# A minibinder against CheW

The target is the chemotaxis protein CheW from Rhodoblastus sp.

Target sequence: MSFEPSRMSSEAPRAAANALDGYFSIKVADDVFGLPVTRVQTIFRIGPVTRAPGGPRDIVGLVNLRGKIVTAVSLRRRLGLKAEGDGPGSLAIGIEHAGEAFALLVDEIGDVLSLAPDTTVAPPPHIARGRAKFAAAYHRVAGTLMPLLNIDAVFDFTEDR

Starting binder: MKKYFKKFSSDDDKFFEELAEILEKHPDFNKDAAIFIFKLSQKFLAQNPPTKEEFKELKKLVEKSLKNDGDPTEIIKFLKKLQ

Modelled complex:
């Protein structure tokens, strides 16, 4: 009988080895962030952008996501970087925040990562001040430091004016 | 199409081959979501080889997700349950 399932080599599942409790990498300029896979609604290329009157600079405008109009936010602009890659064809991640869907514009998406709790490190002492709020935690991944994106901070515009 | 996916076992190869066929029939299909979904599935399959029944269910969920604008939520729930 084929009872010997794919798990015969292991006595019990190990949560620390579960990639799906983890993150995937995103790239913005030279910065790489971890983004929780559970926060992704979809990944798509934006179409025409309708300008949002009077909104924060980091809001590029409104875009169509599967027939819904959603706010497009540039992660480059949020990080204080030069505004690039925010027109039609730009890569975006559909993310829900506070009951509202957003399109988060990024330069690239990378691979799915499994981040064990023991890879967490203290915040580096030399973080640019305007960027510290956009990192929820830091992990050492393959000898490199990777911040985890603070999604709530990214979409919190109450202090931006 | 095949340049976006790595070669795996024969069952994994069949899974990715069926996705490629769906994408070829629907060239305006959301490729970026499909790539993300297959990277998720790839990572899981490398760590936790599925049974035939689990593989069939995963295929159904992937097809459903791709037809529902690439929403990965049900796929993620299913993969977590298998662990």
């Amino acid at each position: 009988m084929s009872f010997e399932p794919s798990r015969m080599s292991s006595e019990a599942p190990r949560a620390a080895a579960n990639a799906l409790d983890g993150y995937f990498s995103i790239k913005v300029a030279d910065d790489v962030f971890g983004l929780p896979v559970t926060r992704v609604q979809t990944i798509f290329r934006i179409g025409p952008v309708t300008r949002a009157p009077g909104g924060p600079r980091d809001i590029v405008g409104l875009v169509n996501l599967r027939g819904k109009i959603v706010t497009a936010v540039s992660l480059r602009r949020r990080l204080g970087l030069k505004a690039e890659g925010d027109g039609p064809g730009s890569l975006a991640i559909g993310i829900e925040h506070a009951g509202e869907a957003f399109a988060l514009l990024v330069d690239e998406i990378g691979d799915v990562l499994s981040l064990a709790p023991d890879t967490t490190v203290a915040p580096p002492p030399h973080i640019a001040r305007g960027r510290a709020k956009f990192a929820a935690a830091y992990h050492r991944v393959a000898g490199t430091l990777m911040p985890l994106l603070n999604i709530d901070a990214v979409f919190d515009f109450t202090e931006d004016r | 199409m095949k340049k976006y996916f790595k070669k795996f076992s024969s069952d994994d190869d069949k899974f990715f081959e069926e996705l490629a066929e769906i994408l070829e029939k629907h060239p305006d299909f959301n490729k970026d979501a499909a790539i993300f979904i297959f990277k998720l599935s790839q990572k899981f399959l490398a760590q936790n080889p599925p049974t035939k029944e689990e593989f069939k269910e995963l295929k159904k969920l992937v097809e459903k997700s791709l037809k529902n604008d690439g929403d990965p939520t049900e796929i993620i729930k299913f993969l977590k349950k298998l662990q």

All structures and effects described here come from comparing computed models, not from measurements.

## Helix 2 and the flanking loops

The first mutant combines Asn30Leu, Phe36Trp, Gln47Asn and Asp69Asn. In the starting binder, Asn30 hydrogen-bonds to the backbone of target Ile43, and Phe36 rests against target Phe24, Val37, Val40 and Ile43. Gln47 grazes the target, while Asp69 bonds through its backbone to target Thr42 and pairs with Arg66. Predicted binding is greatly reduced, and no reliable pose emerges. Crowding by tryptophan and loss of polar links are both plausible causes.

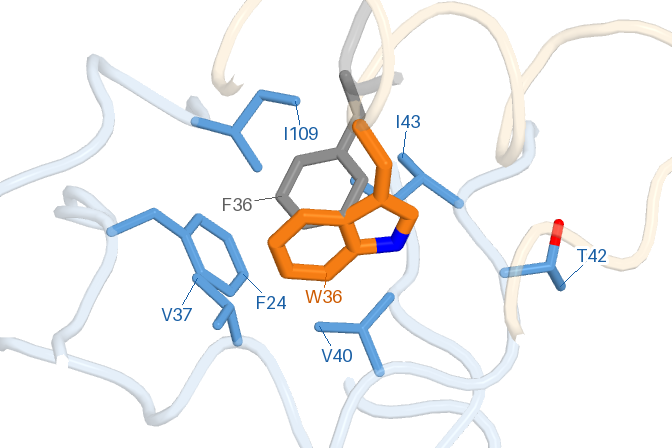
Phe36Trp overlaid on the earlier pose near Phe24, Val37, Val40 and Ile43, with the old side chain gray, the new one orange and target residues blue. Only one of the repeated predictions is pictured each time, with dashes for its possible hydrogen bonds; only those that persist from model to model count as bonds in the text.

The starting design remains the parent, the best so far, and next receives Asp32Trp, Phe36Ile and Leu40Trp. Besides Phe36, this alters an aspartate that touches target Ile43 and Leu91 and forms a salt bridge with Arg45, and a leucine lying against target Val37 and Val112. The modelled interaction gets much weaker, with no dependable placement. Two bulky indoles may be hard to accommodate, and neither can pair with arginine as a carboxylate does.

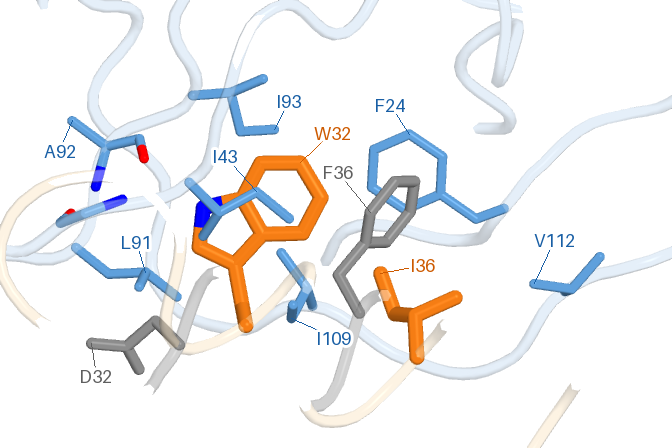
Asp32Trp and Phe36Ile overlaid on the earlier pose near target Phe24, Ile43, Phe44 and Leu91.

Leu40Ala, Asn68His and Asp69Asn alter that same leucine and two loop residues near target Arg66, which Asn68 brushes and Asp69 pairs with. Predicted binding is sharply reduced and the pose is uncertain. Alanine offers less hydrophobic surface and asparagine lacks the charge, so either could contribute.

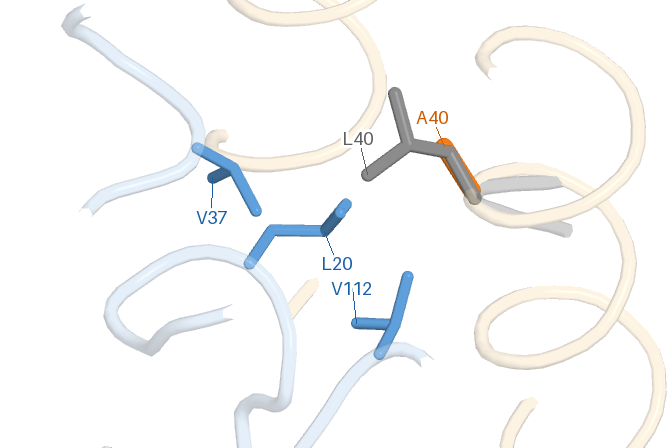
Leu40Ala overlaid on the earlier pose near target Leu20, Val37 and Val112.

## The target's strands around Val112 and Gln41

Ser9Lys, Lys43Tyr and Pro72Val come next. Ser9 has no steady contact, Lys43 lies against target Ala19 and Val112, and Pro72 skims target Val40, Gln41 and Thr42. The modelled interaction becomes much stronger, and this mutant becomes the parent.

Tyr43 spreads across target Gly22, Val112, Leu113 and Ser114. Val72 touches target Val40 and makes a backbone hydrogen bond with Gln41. Nearby, binder Gly70 gains a backbone bond to target Thr42, binder Phe44 moves from target Leu20 to Val37, and Leu40 leaves target Val112. A broad ring and a backbone NH, which proline lacks, could both help; Lys9 stays off the interface.

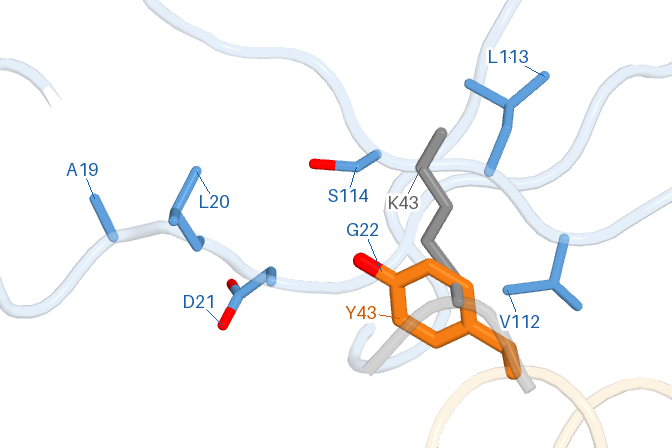
Lys43Tyr with target Ala19, Gly22, Val112, Leu113 and Ser114.

Asp32Ser, Asp71Asn and Val72Met replace the new valine and the salt-bridge partners of target Arg45 and Arg66, respectively Asp32 and Asp71. Predicted binding is greatly reduced. The pose shifts, with Ser32 touching target Ile43 and Phe44 and Asn71 hardly engaged. Met72 keeps the backbone bond, so the lost charge pairs are likely suspects.

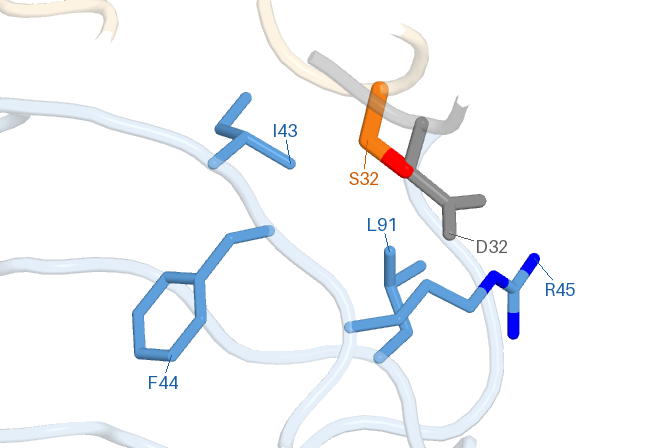
Asp32Ser with target Ile43, Phe44, Arg45 and Leu91.

In the parent, Leu40 touches target Val37, Gln47 has no steady partner, and Lys80 pairs with target Asp21 while leaning on Thr38. With Leu40Phe, Gln47Trp and Lys80Arg, the modelled interaction gets far weaker and the binder cannot be placed reliably. Arginine preserves the charge, which casts more suspicion on the added rings.

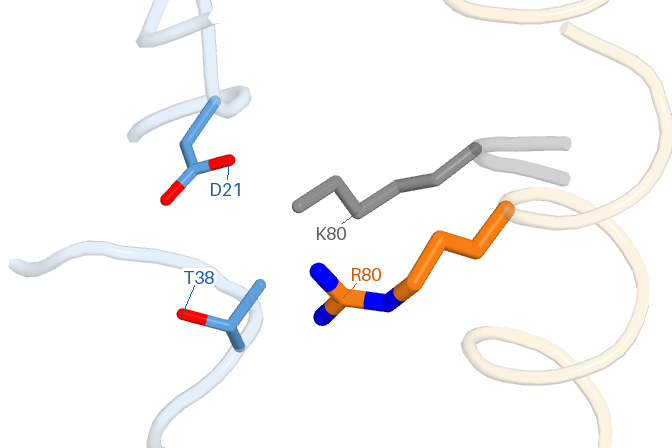
Lys80Arg overlaid on the earlier pose beside target Asp21 and Thr38.

Phe8Tyr and Asp11Ser change residues away from the interface. Alongside them, Tyr43Phe alters the ring covering target Val112, and Val72Pro the residue bonded to target Gln41. A large reduction in predicted binding follows. Phe43 keeps the tyrosine's contacts, but Pro72 loses the backbone bond, and Gly70 loses its bond to target Thr42. This suggests that the backbone pairing matters, though the missing hydroxyl may also count.

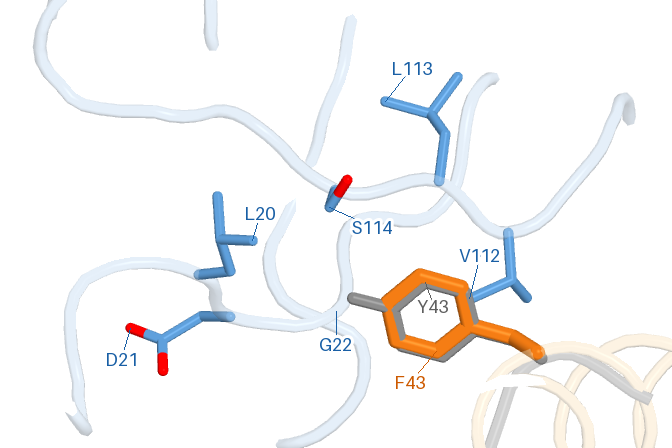
Tyr43Phe with target Gly22, Val112, Leu113 and Ser114.

## The hydrophobic patch around Phe24

Phe36Tyr, Leu40Glu, Asp71Glu and Gln83Leu are tested together. Phe36 sits against target Phe24, Val40 and Ile43, and Leu40 against target Val37; Asp71 pairs with target Arg66, and Gln83 grazes target Leu20. The modelled interaction weakens greatly, leaving no trustworthy pose. Burying a hydroxyl and a carboxylate against nonpolar residues is probably costly.

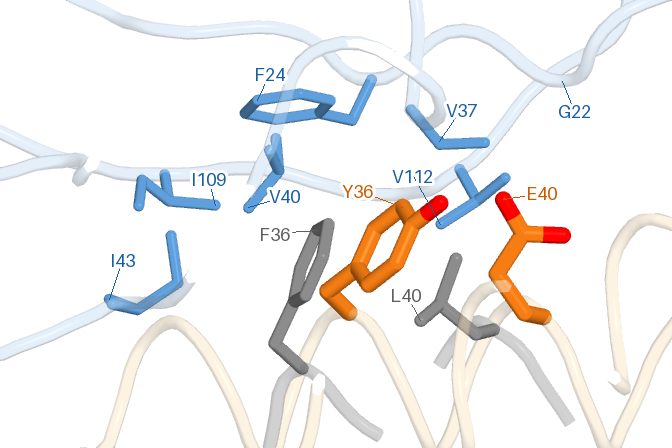
Phe36Tyr and Leu40Glu overlaid on the earlier pose near target Phe24, Val37, Val40 and Ile43.

Phe36Ile changes the same ring, accompanied by Asn48Asp and Leu82Gln at positions without steady contacts. Predicted binding is much reduced. Ile36 reaches target Phe24, Ile43 and Ile109 but loses Val40, while binder Leu40 gains contact with Phe24. Isoleucine probably fills the patch less well, although the other substitutions could disturb the binder's fold.

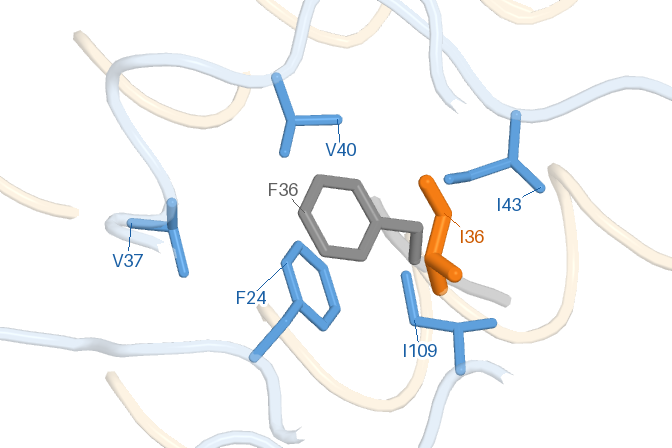
Phe36Ile with target Phe24, Val37, Val40, Ile43 and Ile109.

## The charged rim at Arg45 and Asp111

The next mutant carries Phe29Glu, Asp32Glu, Lys39Arg and Asp69Gly. Phe29 has no steady contact, and Asp32 pairs with target Arg45. Lys39 bonds to the backbone of target Gly110 and pairs with Asp111, while Asp69 touches target Arg66 and bonds through its backbone to Thr42. Predicted binding is improved, and this mutant takes over as parent.

Glu32 keeps its salt bridge and also reaches target Phe44. Arg39 keeps its charge pair and adds a hydrogen bond to the backbone of target Ile109. Gly69 retains the Thr42 bond, Glu29 stays clear of the target, and binder Ala33 gains a backbone bond with target Ile43. Longer side chains of the same charge may fit the rim better, but no substitution is isolated.

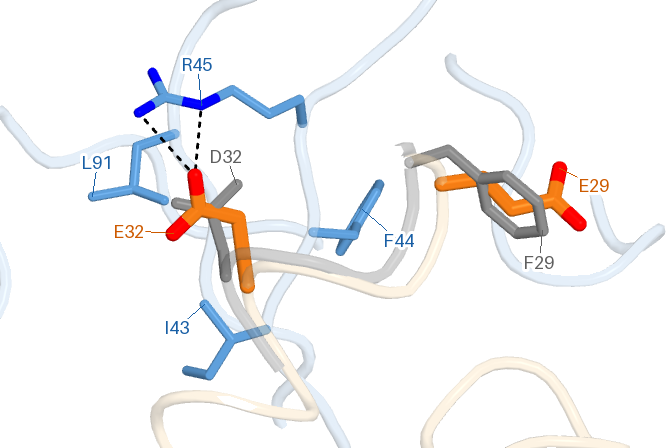
Asp32Glu and Phe29Glu with target Ile43, Phe44, Arg45 and Leu91.

Ala33Val, Arg39Met, Tyr43Asn and Asp71Leu affect, in order, the residues engaging target Ile43, Asp111, the surface from Leu20 to Ser114, and Arg66. The modelled interaction becomes much weaker. In a shifted pose, Val33 lacks the backbone bond, Met39 and Leu71 form no salt bridges, and binder Lys80 parts from target Asp21. Asn43 hydrogen-bonds to target Ser114 but covers less surface, apparently too little compensation.

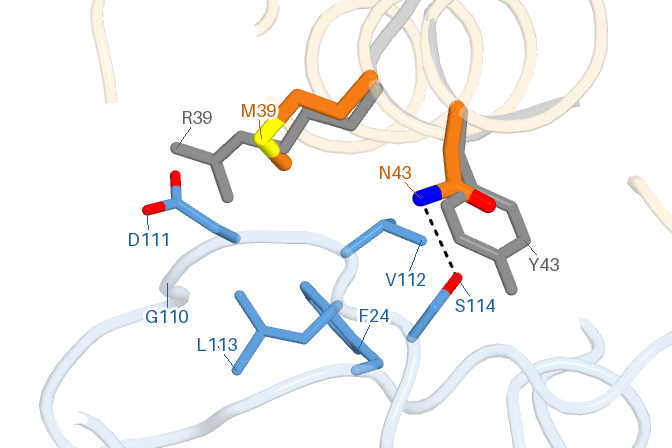
Tyr43Asn and Arg39Met near target Gly110, Asp111, Val112 and Ser114, with the old binder overlaid on the new pose.

## Across helices 2 and 4

Glu32Tyr, Phe36Leu, Asn68Gln and Ile76Trp replace the partner of target Arg45, the ring against target Phe24, a residue skimming target Arg66, and an isoleucine resting on target Val37 and Thr38. Predicted binding is heavily reduced, and the placement is doubtful. Lost charge, a smaller side chain at 36 and crowding at 76 could each contribute.

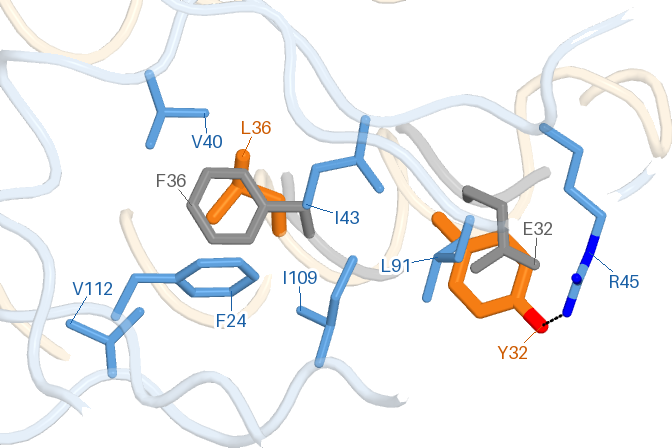
Glu32Tyr and Phe36Leu with target Phe24, Ile43, Arg45 and Leu91.

Ala33Arg, Tyr43Met, Asp71Ser and Lys80Leu alter the residues facing target Ile43, Val112, Arg66 and Asp21. The modelled interaction gets far weaker. The binder adopts a different pose, with Ser71 bonding to target Asp111, Leu80 touching target Phe44, and Arg33 and Met43 only brushing the surface. Removing the ring and two salt bridges probably leaves too little to fix the original orientation.

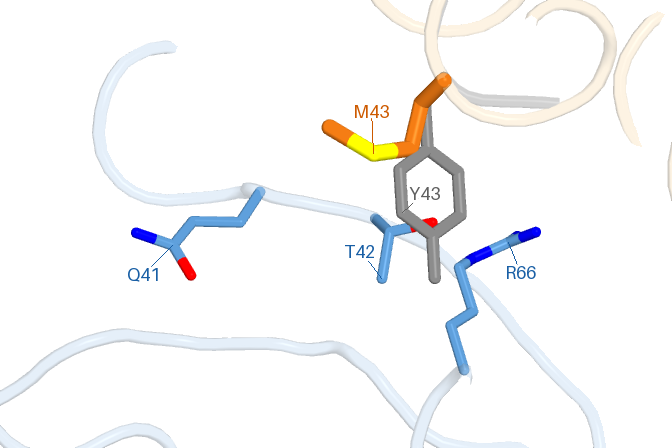
Tyr43Met near target Gln41, Thr42 and Arg66, with the old binder overlaid on the new pose.

## The ends of helix 2

Glu32Val, Gln47Met and Gln83Val change the partner of target Arg45 and two glutamines near target Leu20, which Gln47 now touches and Gln83 grazes. Predicted binding is reduced. Val32 keeps the glutamate's neighbors but not its salt bridge, Met47 draws back from Leu20, and Val83 meets target Ala17. The lost charge pair is a plausible cause.

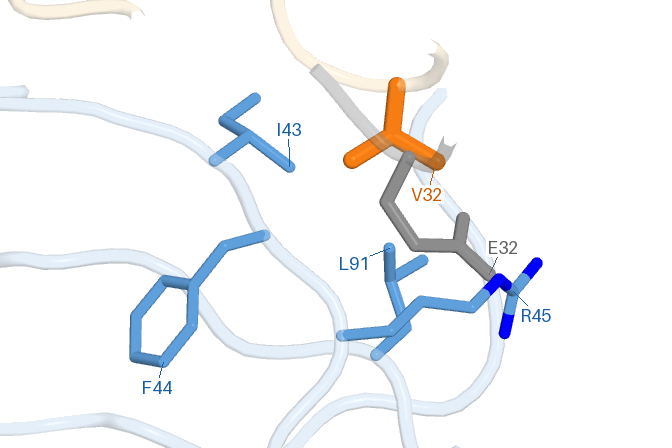
Glu32Val with target Ile43, Phe44, Arg45 and Leu91.

Glu32Asp, Tyr43Phe and Gln47Glu make small changes to residues contacting target Arg45, Val112 and Leu20, respectively. The modelled interaction weakens greatly, and no reliable pose is found. Earlier parents tolerate Asp32, so the missing hydroxyl or a new negative charge near target Leu20 and Asp21 may matter more, but the contacts do not settle this.

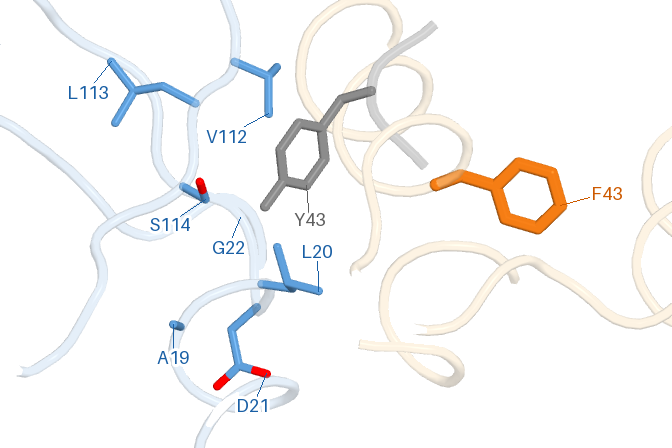
Tyr43Phe overlaid on the earlier pose near target Leu20, Gly22, Val112 and Ser114.

## What CheW asks of a binder

The best design carries Ser9Lys, Lys43Tyr and Pro72Val together with Phe29Glu, Asp32Glu, Lys39Arg and Asp69Gly. Its predicted binding is greatly improved over the start, and its interface is modelled with confidence.

Final binder: MKKYFKKFKSDDDKFFEELAEILEKHPDENKEAAIFIFRLSQYFLAQNPPTKEEFKELKKLVEKSLKNGGDVTEIIKFLKKLQ

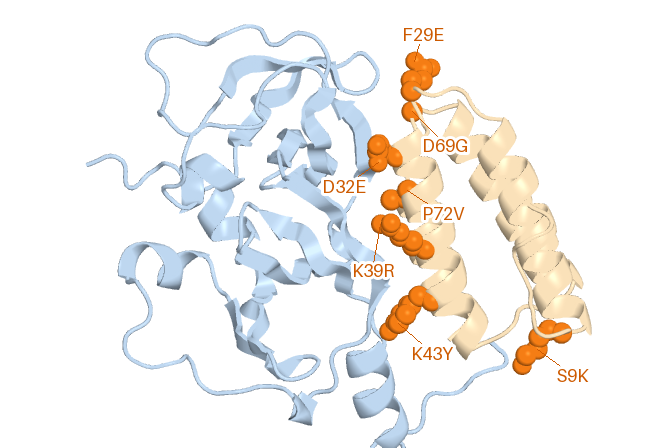
The final complex, with the target pale blue, the binder pale orange and side chains that differ from the start as orange spheres.

The predictions favor a closely fitted hydrophobic center. Binder Phe36 covers target Phe24, Val40 and Ile43; binder Leu40, Phe44 and Ile76 gather around target Val37; and Tyr43 lies across target Leu20, Gly22 and Val112 through Ser114.

Around that center, they favor complementary charges: Glu32 for target Arg45, Arg39 for target Asp111, Asp71 for target Arg66 and Lys80 for target Asp21. Backbone hydrogen bonds join binder Ala33 to target Ile43, Gly69 and Gly70 to target Thr42, and Val72 to target Gln41.

Because the substitutions come in groups, the cautions are inferences. The models argue against proline at binder position 72, resizing or adding polarity at 36 and 40, replacing Tyr43 even with phenylalanine, and neutralizing the charged residues of the rim.